# Side-chain swaps in a minibinder against a CBS domain-containing protein

The target is a CBS domain-containing protein from Rhodocyclales.

Target sequence: MPDRPVEKVIEKKPFVMVPSDLSVCDAACRLKEQRDEGAVLVVEKGILVGICTERDIVFKVVATGCDPAATQVAEIMTAEPVTITADKPFAHALHMMFEGGFRHVPVVNDAGEPIGLVSARDALGLDVLHFEEDLLLREGLSEVM

Starting binder sequence: HHHYHFNFESPEEEREYLEFKRRIEAAGSDEEVKAVLKEFKSNLADDDFVWLAAMTLYVLSVEGNPESYRRLVRMTKEVQ

This is the structural model for those sequences.
Amino acid sequence: MPDRPVEKVIEKKPFVMVPSDLSVCDAACRLKEQRDEGAVLVVEKGILVGICTERDIVFKVVATGCDPAATQVAEIMTAEPVTITADKPFAHALHMMFEGGFRHVPVVNDAGEPIGLVSARDALGLDVLHFEEDLLLREGLSEVM
Amino acid sequence: HHHYHFNFESPEEEREYLEFKRRIEAAGSDEEVKAVLKEFKSNLADDDFVWLAAMTLYVLSVEGNPESYRRLVRMTKEVQ
């Protein structure tokens, strides 16, 4: 049985998109309003161009003494981030996060438009029982073989 | 030993992951796992704890460690 697809993880999960010229201050306000994810997707003309995380703001703006009102998200974002499509297994997104050392993966369609965001938290909160069920099915198949 | 090549931000992060995983694997009961989770959760920022737990769940599922995996799944649900 295949792993749970990214589609099911993002199905009812809101995410935040911002323009590249939005100030870091305003991006922080958007993150405060959408407390669940800790990242905003940066778009230009509907196409994903970057991701900016709470950690980026802390480390690249606050810790460096930059003015959040005078700094644009495009200046501190991760440009051209690694992405995934909705048909891929969620476990694949987790592997990408751990291998790459990032905690969020934008989900895009074939045109490069953002349709969601997955994070390491989704491994814990969404479907712990479904993740366990996938493991149990693998064990059952292994025992038969 | 199977080692996954994960990109840790620091040697401290890697040591913390390896210690967390070791303690989860050594735990013989749900209560022991829950105690490990409470200890790490109290000492880490929430996002760091979540990342640590998620990484460990993924690795246990790939390595085929069903007892440790099942305990961790159950107890992360309780401490969220």
């Amino acid at each position: 049985m295949p792993d749970r697809p990214v589609e099911k993880v993002i199905e009812k999960k809101p995410f935040v998109m911002v323009p590249s010229d939005l100030s870091v201050c305003d991006a922080a306000c958007r993150l405060k309003e959408q407390r669940d994810e800790g990242a905003v997707l940066v778009v230009e003309k509907g196409i994903l161009v970057g991701i900016c995380t709470e950690r980026d703001i802390v480390f690249k703006v606050v810790a460096t003494g930059c003015d959040p009102a005078a700094t644009q998200v495009a200046e501190i974002m991760t440009a051209e981030p690694v992405t995934i499509t909705a048909d891929k297994p969620f476990a694949h997104a987790l592997h990408m996060m751990f291998e790459g050392g990032f905690r969020h993966v934008p989900v895009v369609n074939d045109a490069g438009e953002p349709i969601g965001l997955v994070s390491a938290r989704d491994a814990l909160g969404l479907d712990v029982l479904h993740f366990e069920e996938d493991l149990l099915l693998r064990e059952g198949l292994s025992e038969v073989m | 030993h199977h080692h996954y090549h994960f990109n840790f931000e620091s040697p401290e992060e890697e040591r913390e992951y390896l210690e967390f995983k070791r303690r989860i694997e050594a735990a013989g009961s749900d209560e022991e796992v829950k105690a490990v989770l409470k200890e790490f959760k109290s000492n880490l920022a929430d996002d760091d704890f979540v990342w640590l737990a998620a990484m460990t769940l993924y690795v246990l599922s790939v390595e085929g460690n069903p007892e440790s995996y099942r305990r961790l799944v159950r107890m992360t649900k309780e401490v969220q």

All structures and binding changes described here are computed predictions, not measurements.

## The binder's helices and N-terminal loop

Trial 1 makes the swaps W51->M/K77->Q. Binder W51, in helix 3, rests against target F98 and R103, while K77 in helix 4 has no lasting contact. The pair is predicted to be advantageous and becomes the baseline. M51 keeps both partners, and Q77 grazes target L124, G125 and L126. Binder V50 gains target A120 and binder A54 gains target F98, although binder E13 loses its salt bridge to target R103. A slimmer residue at 51 may let the helix settle closer, but the two effects cannot be separated.

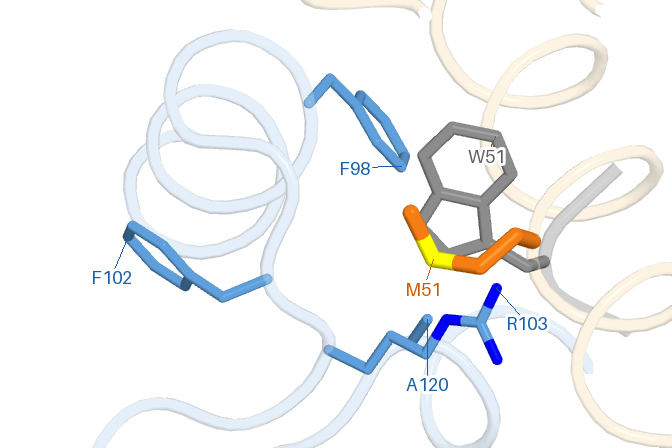
W51->M beside target F98, F102, R103 and A120, with the old side chain gray, the new one orange and target residues blue. These views use one predicted model apiece and draw its polar contacts as dashes; the discussion ignores those that don't recur across predictions.

Trial 2 tries N7->K in the binder's loop, where N7 forms a backbone-to-backbone hydrogen bond with target F98 and lies against target G100 and G101. The swap is predicted to be advantageous and joins the baseline. K7 makes the same contacts, so they do not explain the gain.

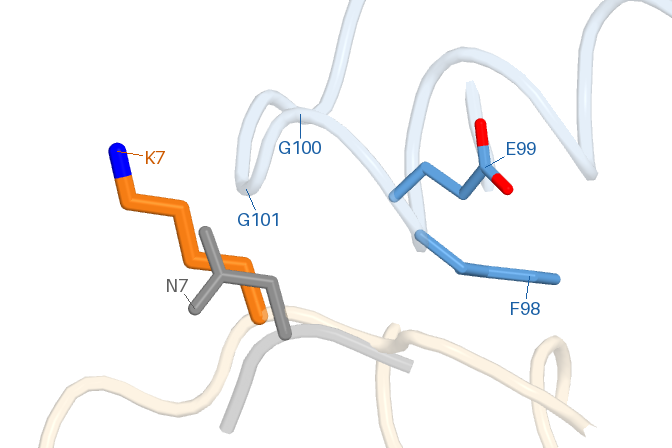
N7->K with target F98, E99, G100 and G101.

Trial 3, M55->L, changes a helix 3 residue that leans on target F98. The prediction is that this is damaging. L55 still meets F98, but binder S61 loses a hydrogen bond to the backbone of target M1. Branched leucine may fit beside the ring less comfortably than flexible methionine.

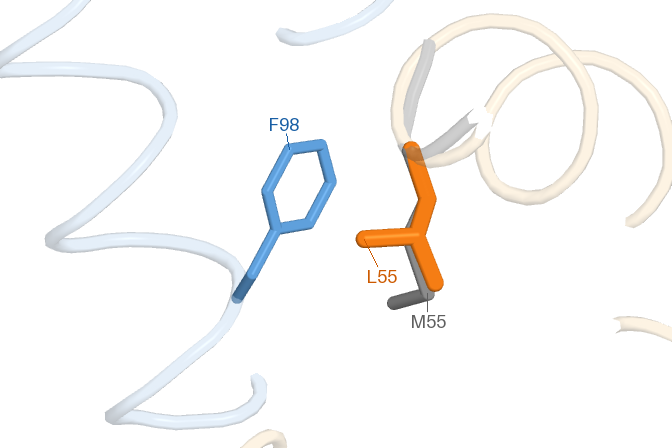
M55->L near target F98, with the old binder overlaid on the new pose.

Trial 4 is D48->Q. Binder D48, in helix 3, forms salt bridges with target R55 and R103. Removing its charge is predicted to be tolerated, with little change, and the baseline stands. Q48 has no steady partner, but binder E9 picks up a salt bridge to target R103, suggesting that nearby acids can cover for one another.

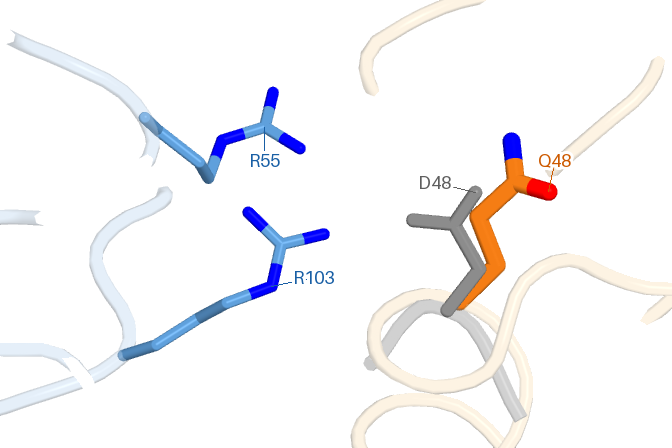
D48->Q with target R55 and R103.

Trial 5 combines F6->Y/L57->I. Binder F6 sits on target F98 from the loop, and L57 in helix 3 brushes target M1, A123 and L124. Together the swaps are predicted to be severely damaging. Y6 stays on F98, while both I57 and binder S61 lose touch with target M1. A new salt bridge from binder R74 to target E132 does not make up the difference. Either the added hydroxyl or isoleucine's branch near the backbone could be responsible.

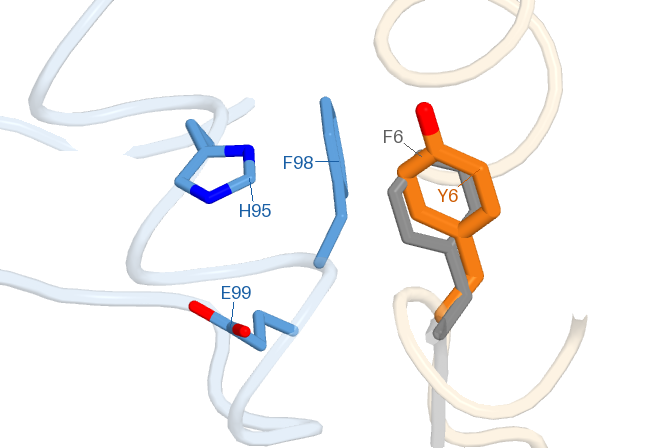
F6->Y with target H95, F98 and E99.

Trial 6 makes D47->S/M51->I in helix 3. Binder D47 pairs with target R55 and R103 and also hydrogen-bonds to R103 through the backbone, while M51 lies against target F98 and R103. This combination is predicted to be highly damaging. The variant cannot be placed reliably on the target, so its contacts are unknown. Losing an acid while stiffening a nearby side chain may undermine the region around R103.

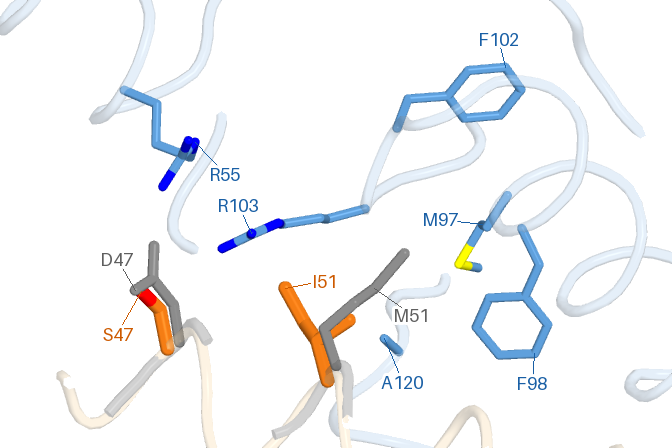
D47->S/M51->I overlaid on the earlier design's pose, with target R55, M97, F98, F102, R103 and A120.

## Helix 4 and its neighbors

Trial 7 is L57->K/Y69->Q. Binder L57 lightly touches target M1, A123 and L124, and Y69 in helix 4 rests on target M1 and F131. The pair is predicted to be very damaging. The binder shifts, with K57 hydrogen-bonding to the backbone of target L124 and Q69 only skimming target L129. Binder Y58, S61 and R70 each lose a packing partner. Two polar side chains probably make a poor cover for this greasy surface.

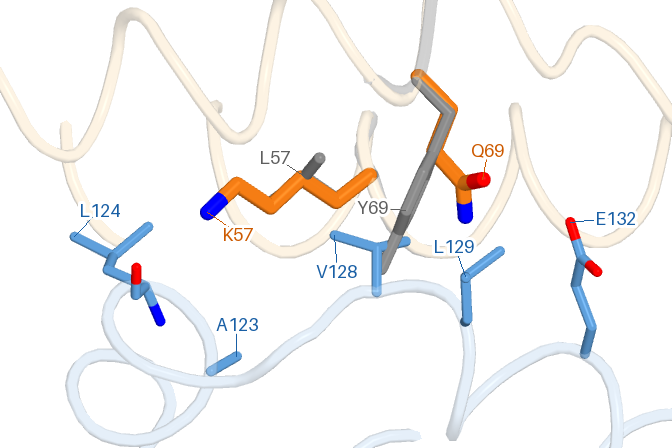
L57->K/Y69->Q with target A123, L124, V128, L129 and E132, the old binder overlaid on the new pose.

Trial 8 brings H5->N/V73->A. Binder H5 in the loop just reaches target E99, and V73 in helix 4 just reaches target L126. These swaps are predicted to be advantageous, and both enter the baseline. N5 grazes target F98 and E99, A73 grazes target L124 and V128, and binder R70 leaves target F131. Such faint contacts offer no clear explanation.

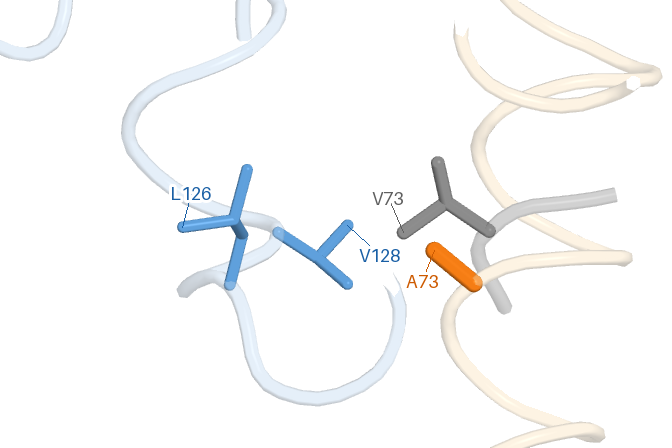
V73->A with target L126 and V128.

## Around target F98 and the arginines

Trial 9 tests Y58->D in helix 3. Binder Y58 spreads across target A91, L94, H95 and F98 and hydrogen-bonds to H95. On its own, this swap is predicted to be severely damaging. D58 still bonds to H95 but otherwise touches only target M1. The binder moves, and its K7 loses the backbone bond to target F98 along with both glycine contacts. A small, charged side chain apparently cannot replace the ring on this largely nonpolar patch.

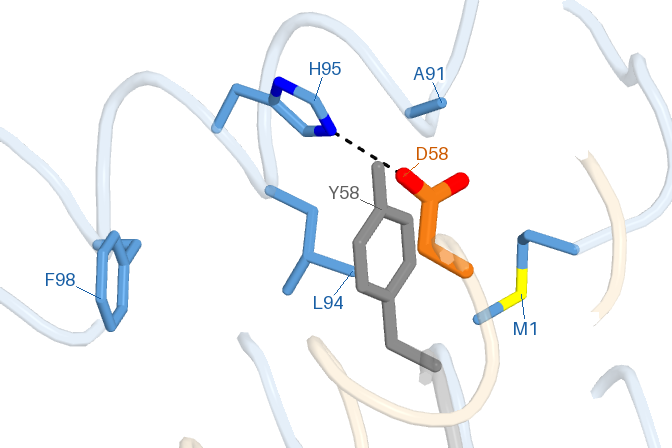
Y58->D with target M1, A91, L94, H95 and F98.

Trial 10 makes two loop swaps, F6->Y/E9->K. Binder F6 contacts target F98, and E9 forms a salt bridge with target R55. The predicted effect is strongly damaging. Y6 keeps F98, but K9 brings positive charge close to target R55 and R103. Binder K7 leaves the target's glycines, and binder D47 loses its bridge to R103. Repulsion is a plausible cause, though Y6 also appears in the large loss of trial 5 and may contribute.

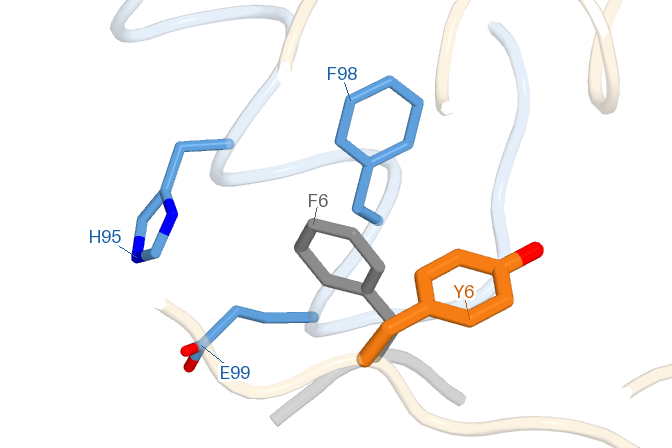
F6->Y with target H95, F98 and E99.

Trial 11 pairs E9->Y/L57->I. In the baseline, binder E9 bridges to target R55 and L57 lies against target L124. The variant is predicted to be damaging. Y9 trades the salt bridge for a hydrogen bond to the backbone of target G101, and I57 contacts target F131 in place of L124. Binder P66 loses F131, and binder R70 loses its bridge to target E132. Isoleucine at 57 may disturb the seating of helix 4, but it is not tested alone.

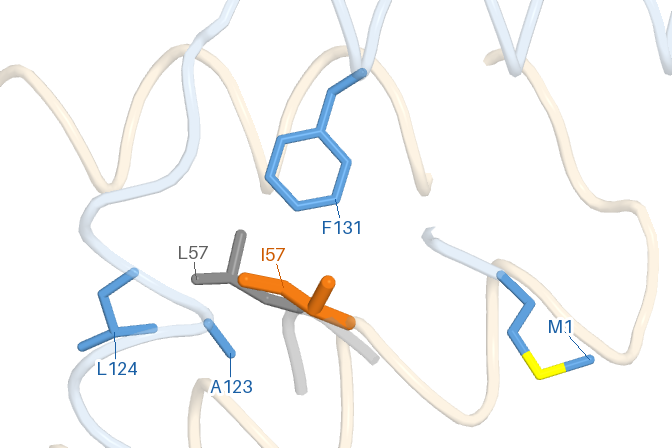
L57->I with target M1, A123, L124 and F131.

Trial 12, D46->E/M51->W, returns to helix 3. Binder D46 forms a salt bridge with target R121, and M51 touches target F98 and R103. This pair is predicted to be damaging. E46 keeps the bridge, and W51 adds target M97, F102 and A120. However, binder D47 loses target R55, and binder V50 and A54 give up the contacts they gained in trial 1. Both trials fit the idea that tryptophan props the helix away from the target, though each includes a second swap.

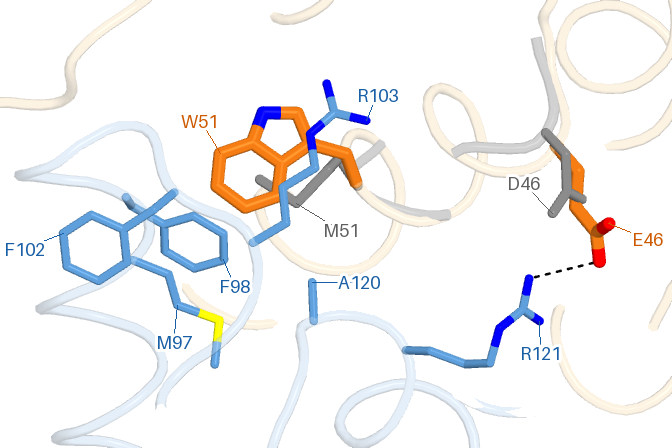
D46->E/M51->W with target M97, F98, F102, R103, A120 and R121.

Trial 13 is E9->D, shortening the binder loop acid that pairs with target R55. It is predicted to be tolerated, making no real difference, and is not carried forward. D9 has no steady contact, so this salt bridge seems dispensable, at least while the negative charge remains.

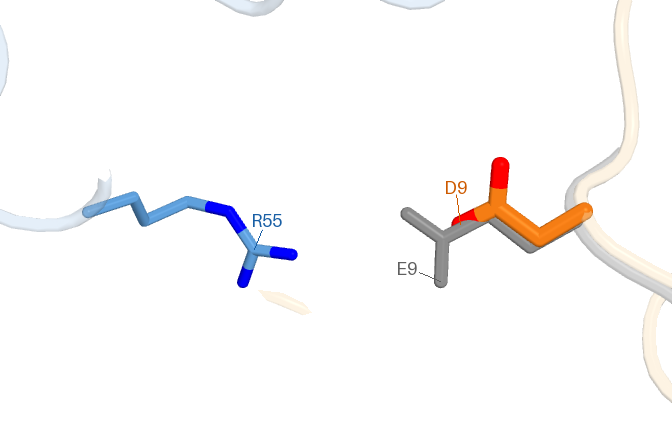
E9->D with target R55.

Trial 14 makes A54->I/Y58->F in helix 3. Binder A54 sits against target F98 and A120, while Y58 covers target A91, L94, H95 and F98 and hydrogen-bonds to H95. The two are predicted to be highly damaging. The binder shifts, and I54 meets target F98, A123 and L124. F58 retains only H95 and F98, without the hydrogen bond, and binder D47, L57 and P66 each lose a partner. Crowding at 54 and the missing hydroxyl at 58 could both matter.

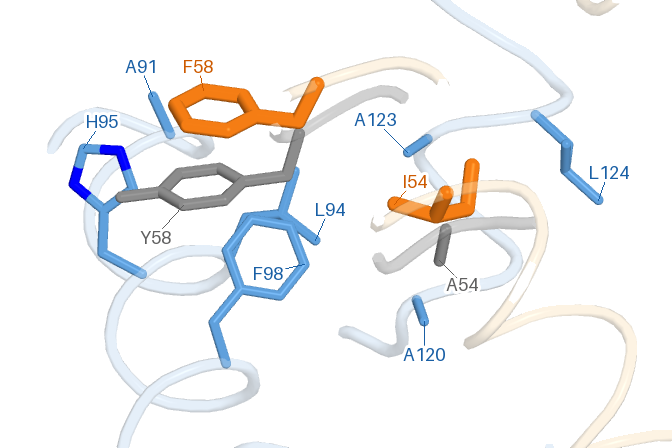
A54->I/Y58->F with target A91, L94, H95, F98, A120, A123 and L124.

Trial 15 tries D47->E/V62->K, also in helix 3. Binder D47 bridges target R55 and R103 and has a backbone hydrogen bond with R103, whereas V62 has no regular contact. The prediction marks the pair as damaging. E47 lies against both arginines but keeps only the salt bridge to R103, and K62 finds no partner. Binder P66 loses target F131 and L135, and binder R70 loses its bridge to target E132. Aspartate's shorter reach may suit the arginines better, although K62 could act indirectly.

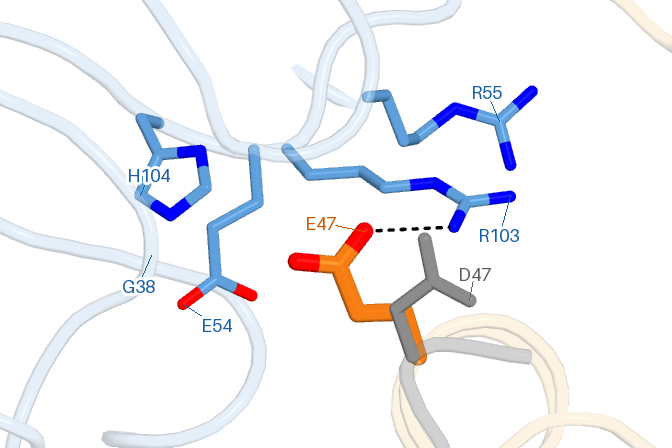
D47->E with target G38, E54, R55, R103 and H104.

Trial 16 combines K7->L/Y58->F. Binder K7 holds the backbone of target F98 and touches target G100 and G101, while Y58 covers the patch around target H95 and hydrogen-bonds to it. These swaps are predicted to be very damaging. L7 preserves the loop contacts, but F58 loses the hydrogen bond and target L94, as in trial 14. That recurrence points to the tyrosine hydroxyl, without clearing L7.

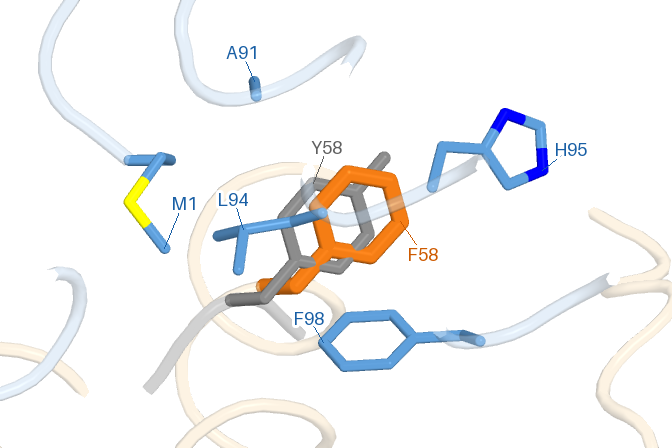
K7->L/Y58->F, showing position 58 with target M1, A91, L94, H95 and F98.

## The interface as a whole

The best design is the baseline from trial 8, carrying H5->N/N7->K/W51->M/V73->A/K77->Q. It has a confidently modelled interface and is predicted to bind far better than the starting design.

Final binder sequence: HHHYNFKFESPEEEREYLEFKRRIEAAGSDEEVKAVLKEFKSNLADDDFVMLAAMTLYVLSVEGNPESYRRLARMTQEVQ

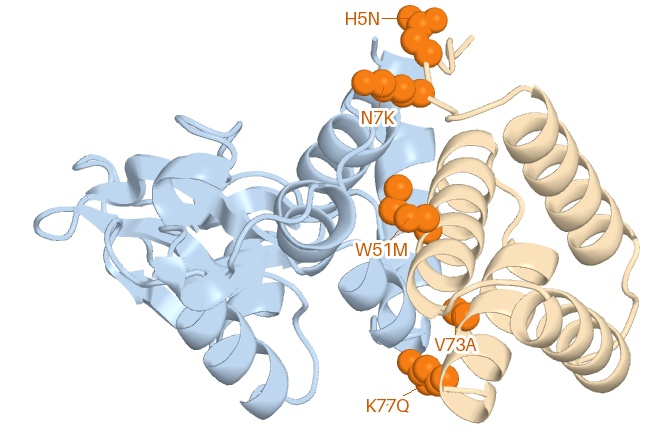
The final complex, with the target pale blue, the binder pale orange and side chains that differ from the start as orange spheres.

The predictions favor a binder that surrounds target F98 with closely fitted nonpolar side chains: phenylalanine at 6, methionines at 51 and 55, and a small alanine at 54. Tyrosine at 58 supplies both a ring for the neighboring patch and a hydrogen bond to target H95. The backbone at binder position 7 also holds F98, with lysine the favored side chain there.

Facing target R55, R103 and R121, the predictions favor acids, notably aspartate at binder positions 47 and 46, while the salt bridges from 9 and 48 can each be spared. Binder L57, P66 and Y69 cover the greasy surface of target M1, L124, F131 and L135.

The clearest predicted liabilities are aspartate at binder position 58 and leucine at 55. Paired swaps also caution against tyrosine at 6, positive charge at 9, phenylalanine at 58, extra bulk at 51 or 54, isoleucine at 51 or 57, and polar replacements at 57 and 69.